# Fitting a nanobody to a helix and its neighboring strand

The binder covers a patch where one helix lies beside a strand. The helix offers acidic residues with greasy ones between them, and the strand offers mostly hydrophobic side chains. The target is 3-dehydroquinate dehydratase from the Terrabacteria group, possibly one domain of it; this enzyme works in the shikimate pathway. Every structure here is a computed model and every binding result a prediction, and no experiment has checked either.

Target sequence: MKIAIIHGPNLNMLGKRSKEHYGILTLDEICDMIIEKFPSVDFIFFQSNHEGQIIDFIQDVYVDGLVINAGAYTHTSIAIRDALEILTIPKIEVHLSNIYLREPFRHTNYIKDVVLKTFYGEKELSYLKGIQFLVEKIQEIK

Starting nanobody, the first template: QVQLQESGGGLVQAGGSLRLSCAASGNPYLLYRLGWYRQAPGKEREFVAAITLLGRTNYADSVKGRFTISRDNAKNTVYLQMNSLKPEDTAVYYCASAAPQYWGQGTQVTVSS

Predicted structure:
Amino acid sequence: MKIAIIHGPNLNMLGKRSKEHYGILTLDEICDMIIEKFPSVDFIFFQSNHEGQIIDFIQDVYVDGLVINAGAYTHTSIAIRDALEILTIPKIEVHLSNIYLREPFRHTNYIKDVVLKTFYGEKELSYLKGIQFLVEKIQEIK
Amino acid sequence: QVQLQESGGGLVQAGGSLRLSCAASGNPYLLYRLGWYRQAPGKEREFVAAITLLGRTNYADSVKGRFTISRDNAKNTVYLQMNSLKPEDTAVYYCASAAPQYWGQGTQVTVSS
């Protein structure tokens, strides 16, 4: 089973951002936690600050399921939304923070309607819950 | 884009040692987990070893205790130290990344009896 995990802009700077919103883990520590908790899954990690690179990655990836945390592009990128919509594989969205308790401009979510479910507001635990849900969905399709 | 370039293959006698290198470039998270696979003539490609950016390692049972994977993150280079080599270790060794989705060209390792 192969799962792609995509991180959008600034998420490579986790550990230096607001601990209240994002927690204390670095992106590398989140990636290792994910590998440790799901040892039977082959993960492809990708992070970019560039919208076009995220789109190109989505177009080239060959996986059974996809996890995305698009960062700020969640609120602005119809282009990423449309790229995700082309994929017929199961997809889920993750956020570290509860975006709905933050600034009003974070309440728009262009990604939520092209994924199966959004997991948010529980920091790194959102990834574990999201990936467990996705693994179960991939197994149901088989 | 990922580029992977292996080196260090060659001919060695059984019981000998060899060190493979893989120079990697590309998106840092596509290189998060780097690994070695091998393919003997007429066999399927098989997993050998892998290492994450934070140093977490995995080994195939057939190489545990004989092979050691390591990584220099400043150089984006991964190494495979192969000790106590056996004729059955003869294969083309491939560096790979991203689950794997990206592959190097391969380097031949030949272990003579």

Residues are numbered sequentially along each chain. On the target, the helix contributes L27, D28, E29, C31, D32, I35 and E36, and the strands contribute K2, D42, I44, F45, F46 and Q47. The binder meets them with three loops: CDR1 (N27, Y29, L30, Y32), CDR2 (T52, L54, with R56 close by) and CDR3 (A98 to Q101).

## CDR2 on the helix, CDR3 on the strand

Q: Trial 1 pairs R56->N in CDR2 with A98->Y in CDR3. In the template, R56 lightly meets the target's D32, I35 and E36, while A98 rests against its I44. What's the predicted binding outcome of making both changes?

A: A large reduction, by prediction, so the template stays as it was. The model finds no dependable placement for the variant, so its new contacts can't be read. One likely factor is size: tyrosine is far bulkier than the alanine that sat against I44. The pair was not separated.

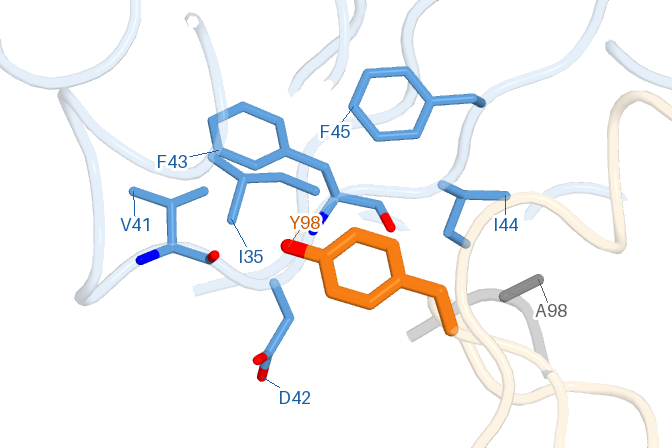
Close-up of A98->Y, with the old side chain gray, the new one orange and the target's I35, V41, D42, F43, I44 and F45 blue; the variant is laid onto the earlier design's pose. The close-ups each come from a single predicted structure, whose polar contacts are dashed; some don't hold up in repeat predictions, and the text doesn't count them.

Q: Trial 2 makes L30->I, L54->R and P100->L together. L30 shares a backbone-to-backbone hydrogen bond with the target's F45 and touches F46. L54 lies against D28, E29 and D32, and P100's backbone hydrogen-bonds to K2. If this variant were made, would it be expected to lose grip on the target?

A: Yes, its grip is predicted to loosen greatly, and the template is kept. No reliable pose emerges. The contacts don't explain the result: arginine's positive charge might be expected to suit those acidic helix residues, and three changes came at once.

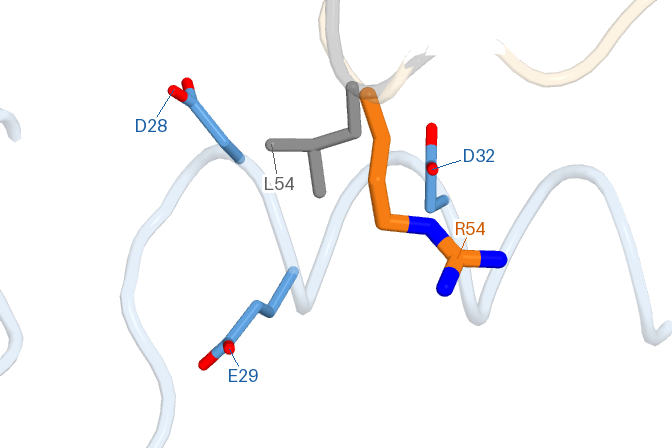
Close-up of L54->R with the target's D28, E29 and D32, the variant laid onto the earlier design's pose.

## CDR1 and CDR3 along the strand

Q: Trial 3 is a single change, Y29->R. Y29 nestles among the target's L27, D28, C31, F45, F46 and Q47, and hydrogen-bonds to D28. Is this variant predicted to bind the target less well than the template?

A: Yes, much weaker binding is predicted, and Y29 stays. The modeled pose is not trustworthy. Arginine could attract D28, but it has no aromatic ring to set among the phenylalanines, which is probably the greater loss.

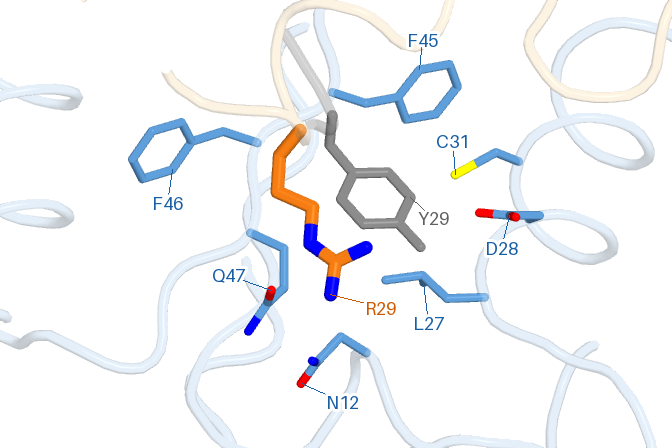
Close-up of Y29->R with the target's N12, L27, D28, C31, F45, F46 and Q47, the variant laid onto the earlier design's pose.

Q: Trial 4 is also a single change, A99->N. A99 sits against the target's D42 and I44. Could you give a best estimate of whether it strengthens, weakens or preserves the predicted binding?

A: Weakens, by this estimate, plainly though not drastically. The template keeps A99. The new contacts are uncertain, but asparagine is larger and more polar than alanine, which may suit the spot beside I44 poorly.

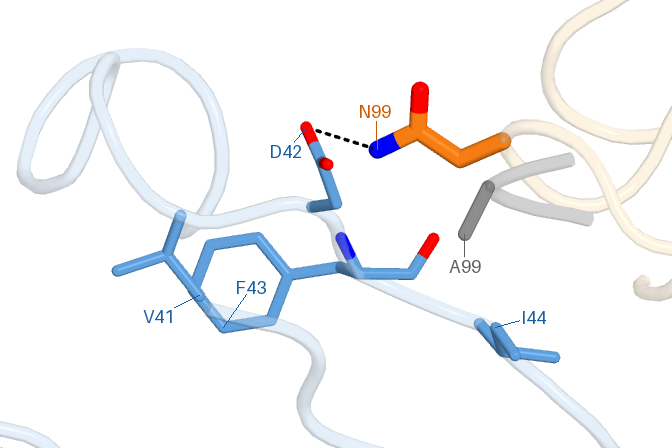
Close-up of A99->N with the target's V41, D42, F43 and I44.

Q: Trial 5 combines N27->V with A99->K. N27 touches the target's F46, and its side chain hydrogen-bonds to the backbone of Q47. A99 again sits against D42 and I44. What's the predicted binding outcome?

A: A large predicted reduction; neither change is carried forward. The model can't place the variant with confidence. Valine's side chain cannot hydrogen-bond, so the link to Q47 is probably lost. How much the lysine matters is unknown.

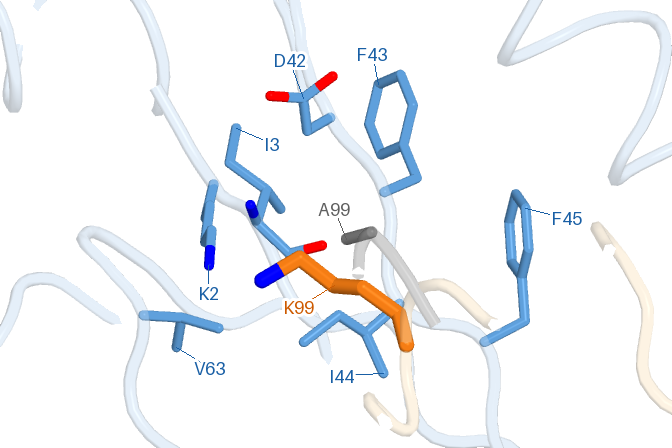
Close-up of A99->K with the target's K2, I3, D42, F43, I44, F45 and V63, the variant laid onto the earlier design's pose.

Q: Trial 6 joins N27->R, Y29->W and L53->V. N27 holds F46 and the backbone of Q47, Y29 fills its place between helix and strand, and L53 only grazes D28. If this variant were made, would it be expected to lose grip on the target?

A: Yes, its grip is expected to loosen greatly, and the template stands. There is no dependable pose to read. Tryptophan keeps an aromatic ring but is larger than tyrosine, so a poorer fit is plausible. The trial can't single out one change.

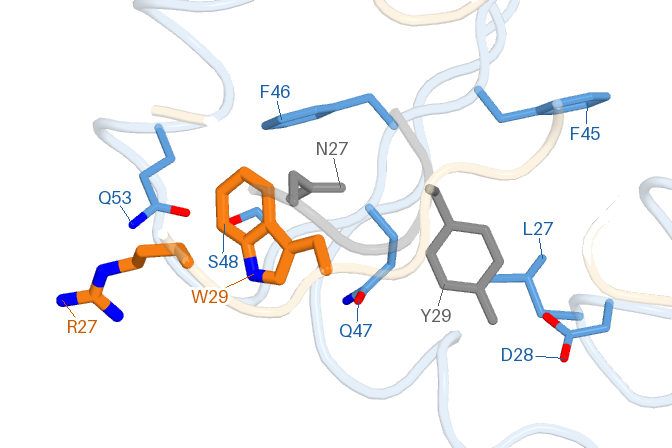
Close-up of Y29->W and N27->R with the target's L27, D28, F45, F46, Q47, S48 and Q53, the variant laid onto the earlier design's pose.

Q: Trial 7 changes two neighbors, A98->D and A99->M. Both alanines rest against the target's I44, and A99 also meets D42. Is the variant predicted to bind less well than the template?

A: Yes, much weaker binding is predicted, and both alanines stay. The pose is again unreliable. Both new side chains are bigger than alanine, and crowding at the strand is a reasonable guess.

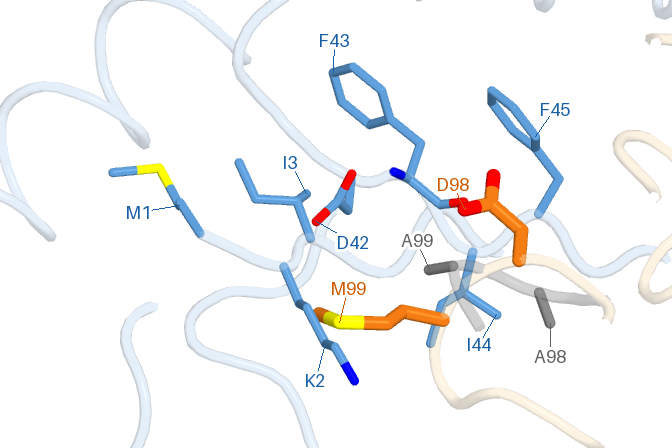
Close-up of A99->M and A98->D with the target's M1, K2, I3, D42, F43, I44 and F45, the variant laid onto the earlier design's pose.

Q: Trial 8 makes Y29->K and Y32->W. Y29 has the contacts described above. Y32 lies against the target's D28, C31, I35 and F45, and hydrogen-bonds to D32 and to the backbone of D28 and D32. Is the pair predicted to strengthen, weaken or preserve binding?

A: Weaken it greatly, by this estimate, so both tyrosines remain. No new contacts can be trusted. Lysine removes the aromatic ring at position 29, a likely cost, but the effect of the tryptophan can't be told apart.

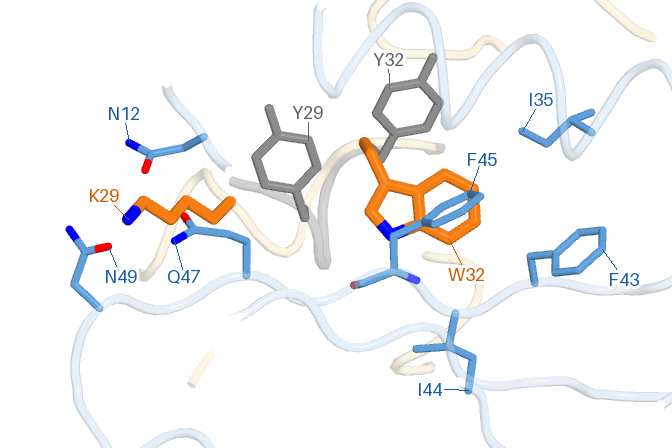
Close-up of Y29->K and Y32->W with the target's I35, F43, I44, F45, Q47, N12 and N49, the variant laid onto the earlier design's pose.

## CDR3 at the strand, CDR2 at D28

Q: Trial 9 is the single change A98->G. A98 rests against the target's I44. What's the predicted binding outcome?

A: A plain improvement, by prediction, and G98 joins the template. Glycine itself only brushes F43 and I44, but neighboring A99 now also reaches K2. Losing the side chain probably lets the loop settle differently.

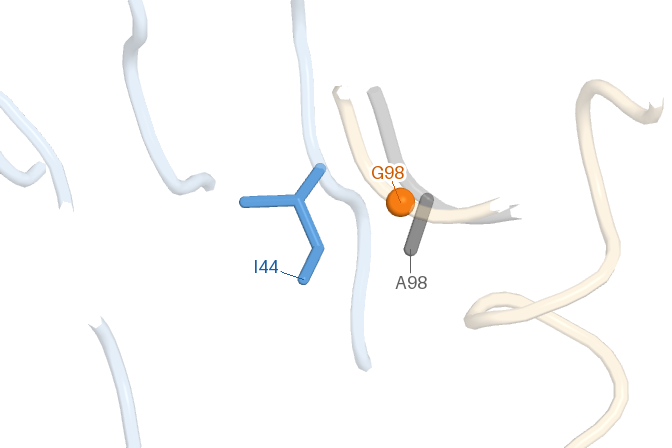
Close-up of A98->G with the target's I44.

Q: Trial 10 makes L53->R and Q101->E. L53 only grazes the target's D28. Q101 lies against I44, and its side chain hydrogen-bonds to the backbone of D60 and Y62. If this variant were made, would it be expected to lose grip on the target?

A: No, its grip is predicted to tighten greatly, and both changes enter the template. R53 forms a salt bridge with D28, a natural match of opposite charges. E101 keeps only a light touch on I44, while T52 gains contact with D32. The salt bridge is the likeliest source of the predicted gain, though the two changes were not tested apart.

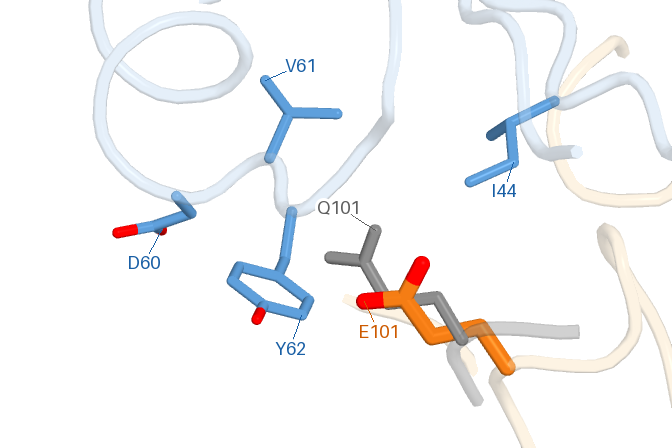
Close-up of Q101->E with the target's I44, D60, V61 and Y62.

Q: Trial 11 returns to one residue with A99->G. A99 now touches the target's K2, D42 and I44. Is this variant predicted to fall short of the template?

A: No, comparable binding is predicted, and the template keeps A99. Glycine makes only slight contact with D42 and F43. The alanine's small side chain seems to contribute little overall.

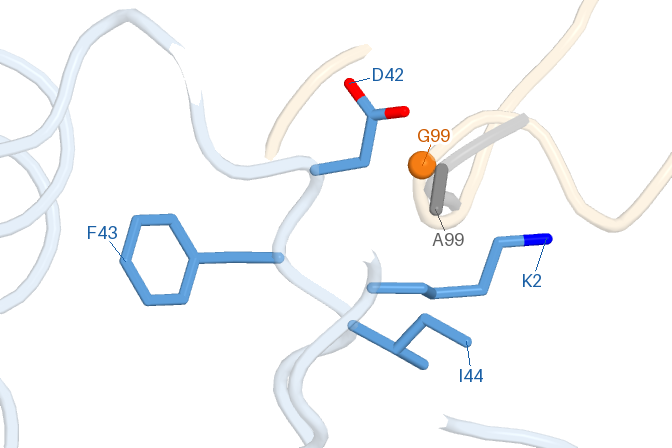
Close-up of A99->G with the target's K2, D42, F43 and I44.

Q: Trial 12 makes the single change G98->D. G98 has only a faint contact with the target's F43. Is this predicted to strengthen, weaken or preserve binding?

A: Weaken it greatly, by this estimate, and G98 stays. D98 finds no lasting contact with the target, and A99 loses its contact with D42. A negative charge introduced near the acidic D42 is a plausible cause.

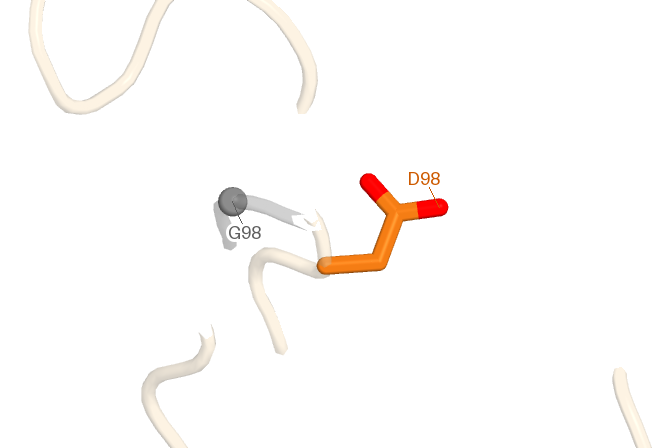
Close-up of G98->D, the old binder laid onto the new pose; no target residue is close enough to be drawn.

## All three loops together

Q: Trial 13 combines Y29->M, T52->H and R56->Y. Y29 still sits between helix and strand with its hydrogen bond to the target's D28. T52 touches and hydrogen-bonds to D32, and R56 lightly meets D32 and E36. What's the predicted binding outcome?

A: A large predicted reduction, with nothing carried forward. The pose can't be relied on. Methionine is greasy but not aromatic, so it probably replaces Y29 poorly; the other two changes may also contribute.

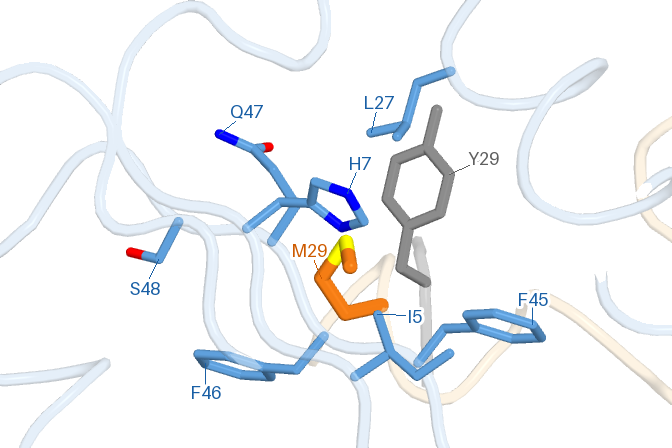
Close-up of Y29->M with the target's I5, H7, L27, F45, F46, Q47 and S48, the variant laid onto the earlier design's pose.

Q: Trial 14 joins L31->I, A99->G and P100->K. L31 has no lasting contact with the target, A99 touches K2, D42 and I44, and P100 just reaches K2. If this variant were made, would it be expected to lose grip on the target?

A: No, its grip is predicted to tighten, a plain gain, and all three changes enter the template. K100 forms a salt bridge with D42, joining opposite charges. G99 makes backbone hydrogen bonds to K2 and F43, and I31 still touches nothing. L30 loses contact with F57, and R53 sits less closely against D28. A99->G alone made little predicted difference in trial 11, so K100 is a likely contributor, but the trio was not separated.

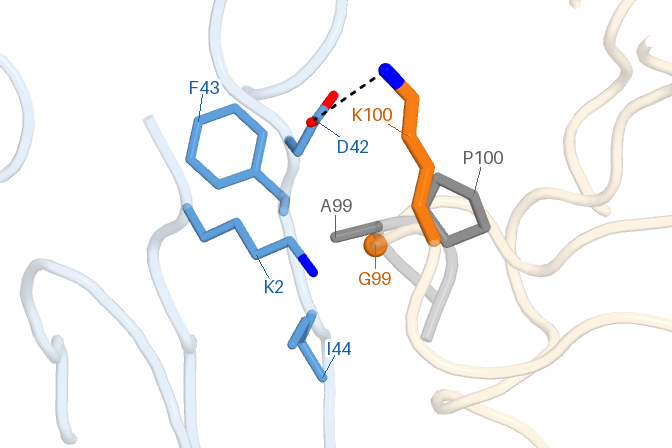
Close-up of A99->G and P100->K with the target's K2, D42, F43 and I44.

Q: Trial 15 makes N27->K, L30->I and T52->D. N27 holds the target's F46 and the backbone of Q47, L30 pairs with the backbone of F45 and touches F46, and T52 hydrogen-bonds to D32. Is this variant predicted to fall short of the template?

A: Yes, much weaker binding is predicted, and the template is unchanged. No pose is dependable. An aspartate facing D32 would set two negative charges near each other, one possible reason among three changes.

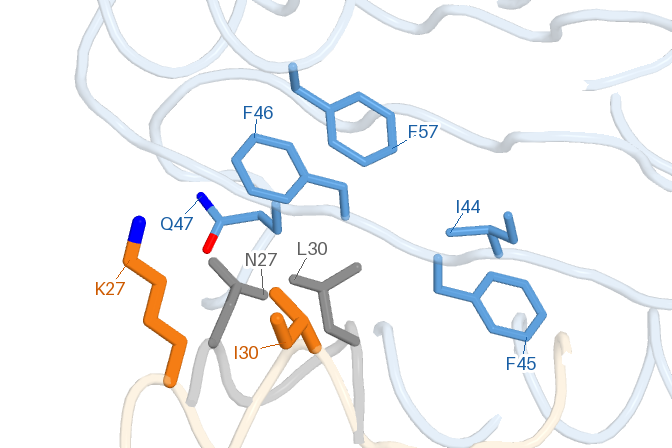
Close-up of L30->I and N27->K with the target's I44, F45, F46, Q47 and F57, the variant laid onto the earlier design's pose.

## What this target wants from a binder

The best design overall is the one from trial 14, predicted to bind far better than the start. It carries L31->I, L53->R, A98->G, A99->G, P100->K and Q101->E.

Final design: QVQLQESGGGLVQAGGSLRLSCAASGNPYLIYRLGWYRQAPGKEREFVAAITRLGRTNYADSVKGRFTISRDNAKNTVYLQMNSLKPEDTAVYYCASGGKEYWGQGTQVTVSS

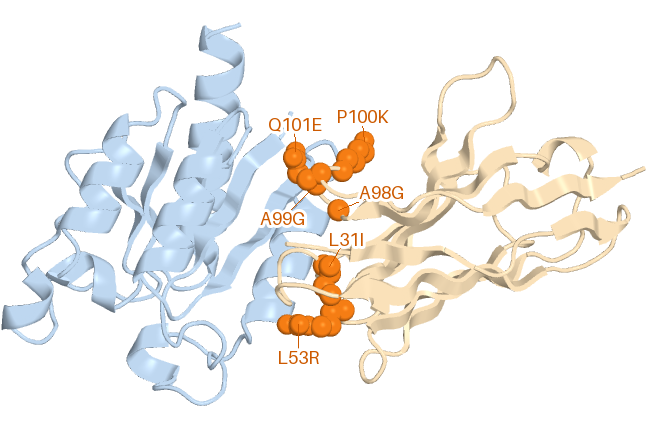
The whole final complex, with the target pale blue, the binder pale orange and the side chains that differ from the start shown as orange spheres.

The predictions favor an aromatic anchor in CDR1. Y29 sits between the helix and the phenylalanines of the strand, and no replacement held up in the models: arginine failed alone, while tryptophan, lysine and methionine failed in company. Keeping N27, L30 and Y32 is also favored, though their replacements were only tried alongside other changes.

Along the acidic helix, the predictions favor positive charge at two CDR2 positions: R53 pairs with D28, and R56 with D32 and E36 in the final model. Charge is no universal recipe, since L54->R appeared in a variant that was predicted to fare badly. T52 and L54 are best left alone until tested singly.

At the strand, the predictions favor very small residues at 98 and 99 in CDR3. Glycine is predicted to help at 98, and aspartate there to be costly. At 99, alanine and glycine are predicted to perform alike, while asparagine is predicted to do worse. Next to them, lysine at 100 can reach D42, and E101 pairs with K2 in the final model, though neither change was tested alone.

What the predictions say to avoid, then, is bulk at 98 and 99, loss of the aromatic ring at 29, and new negative charge near D42 or, more tentatively, D32.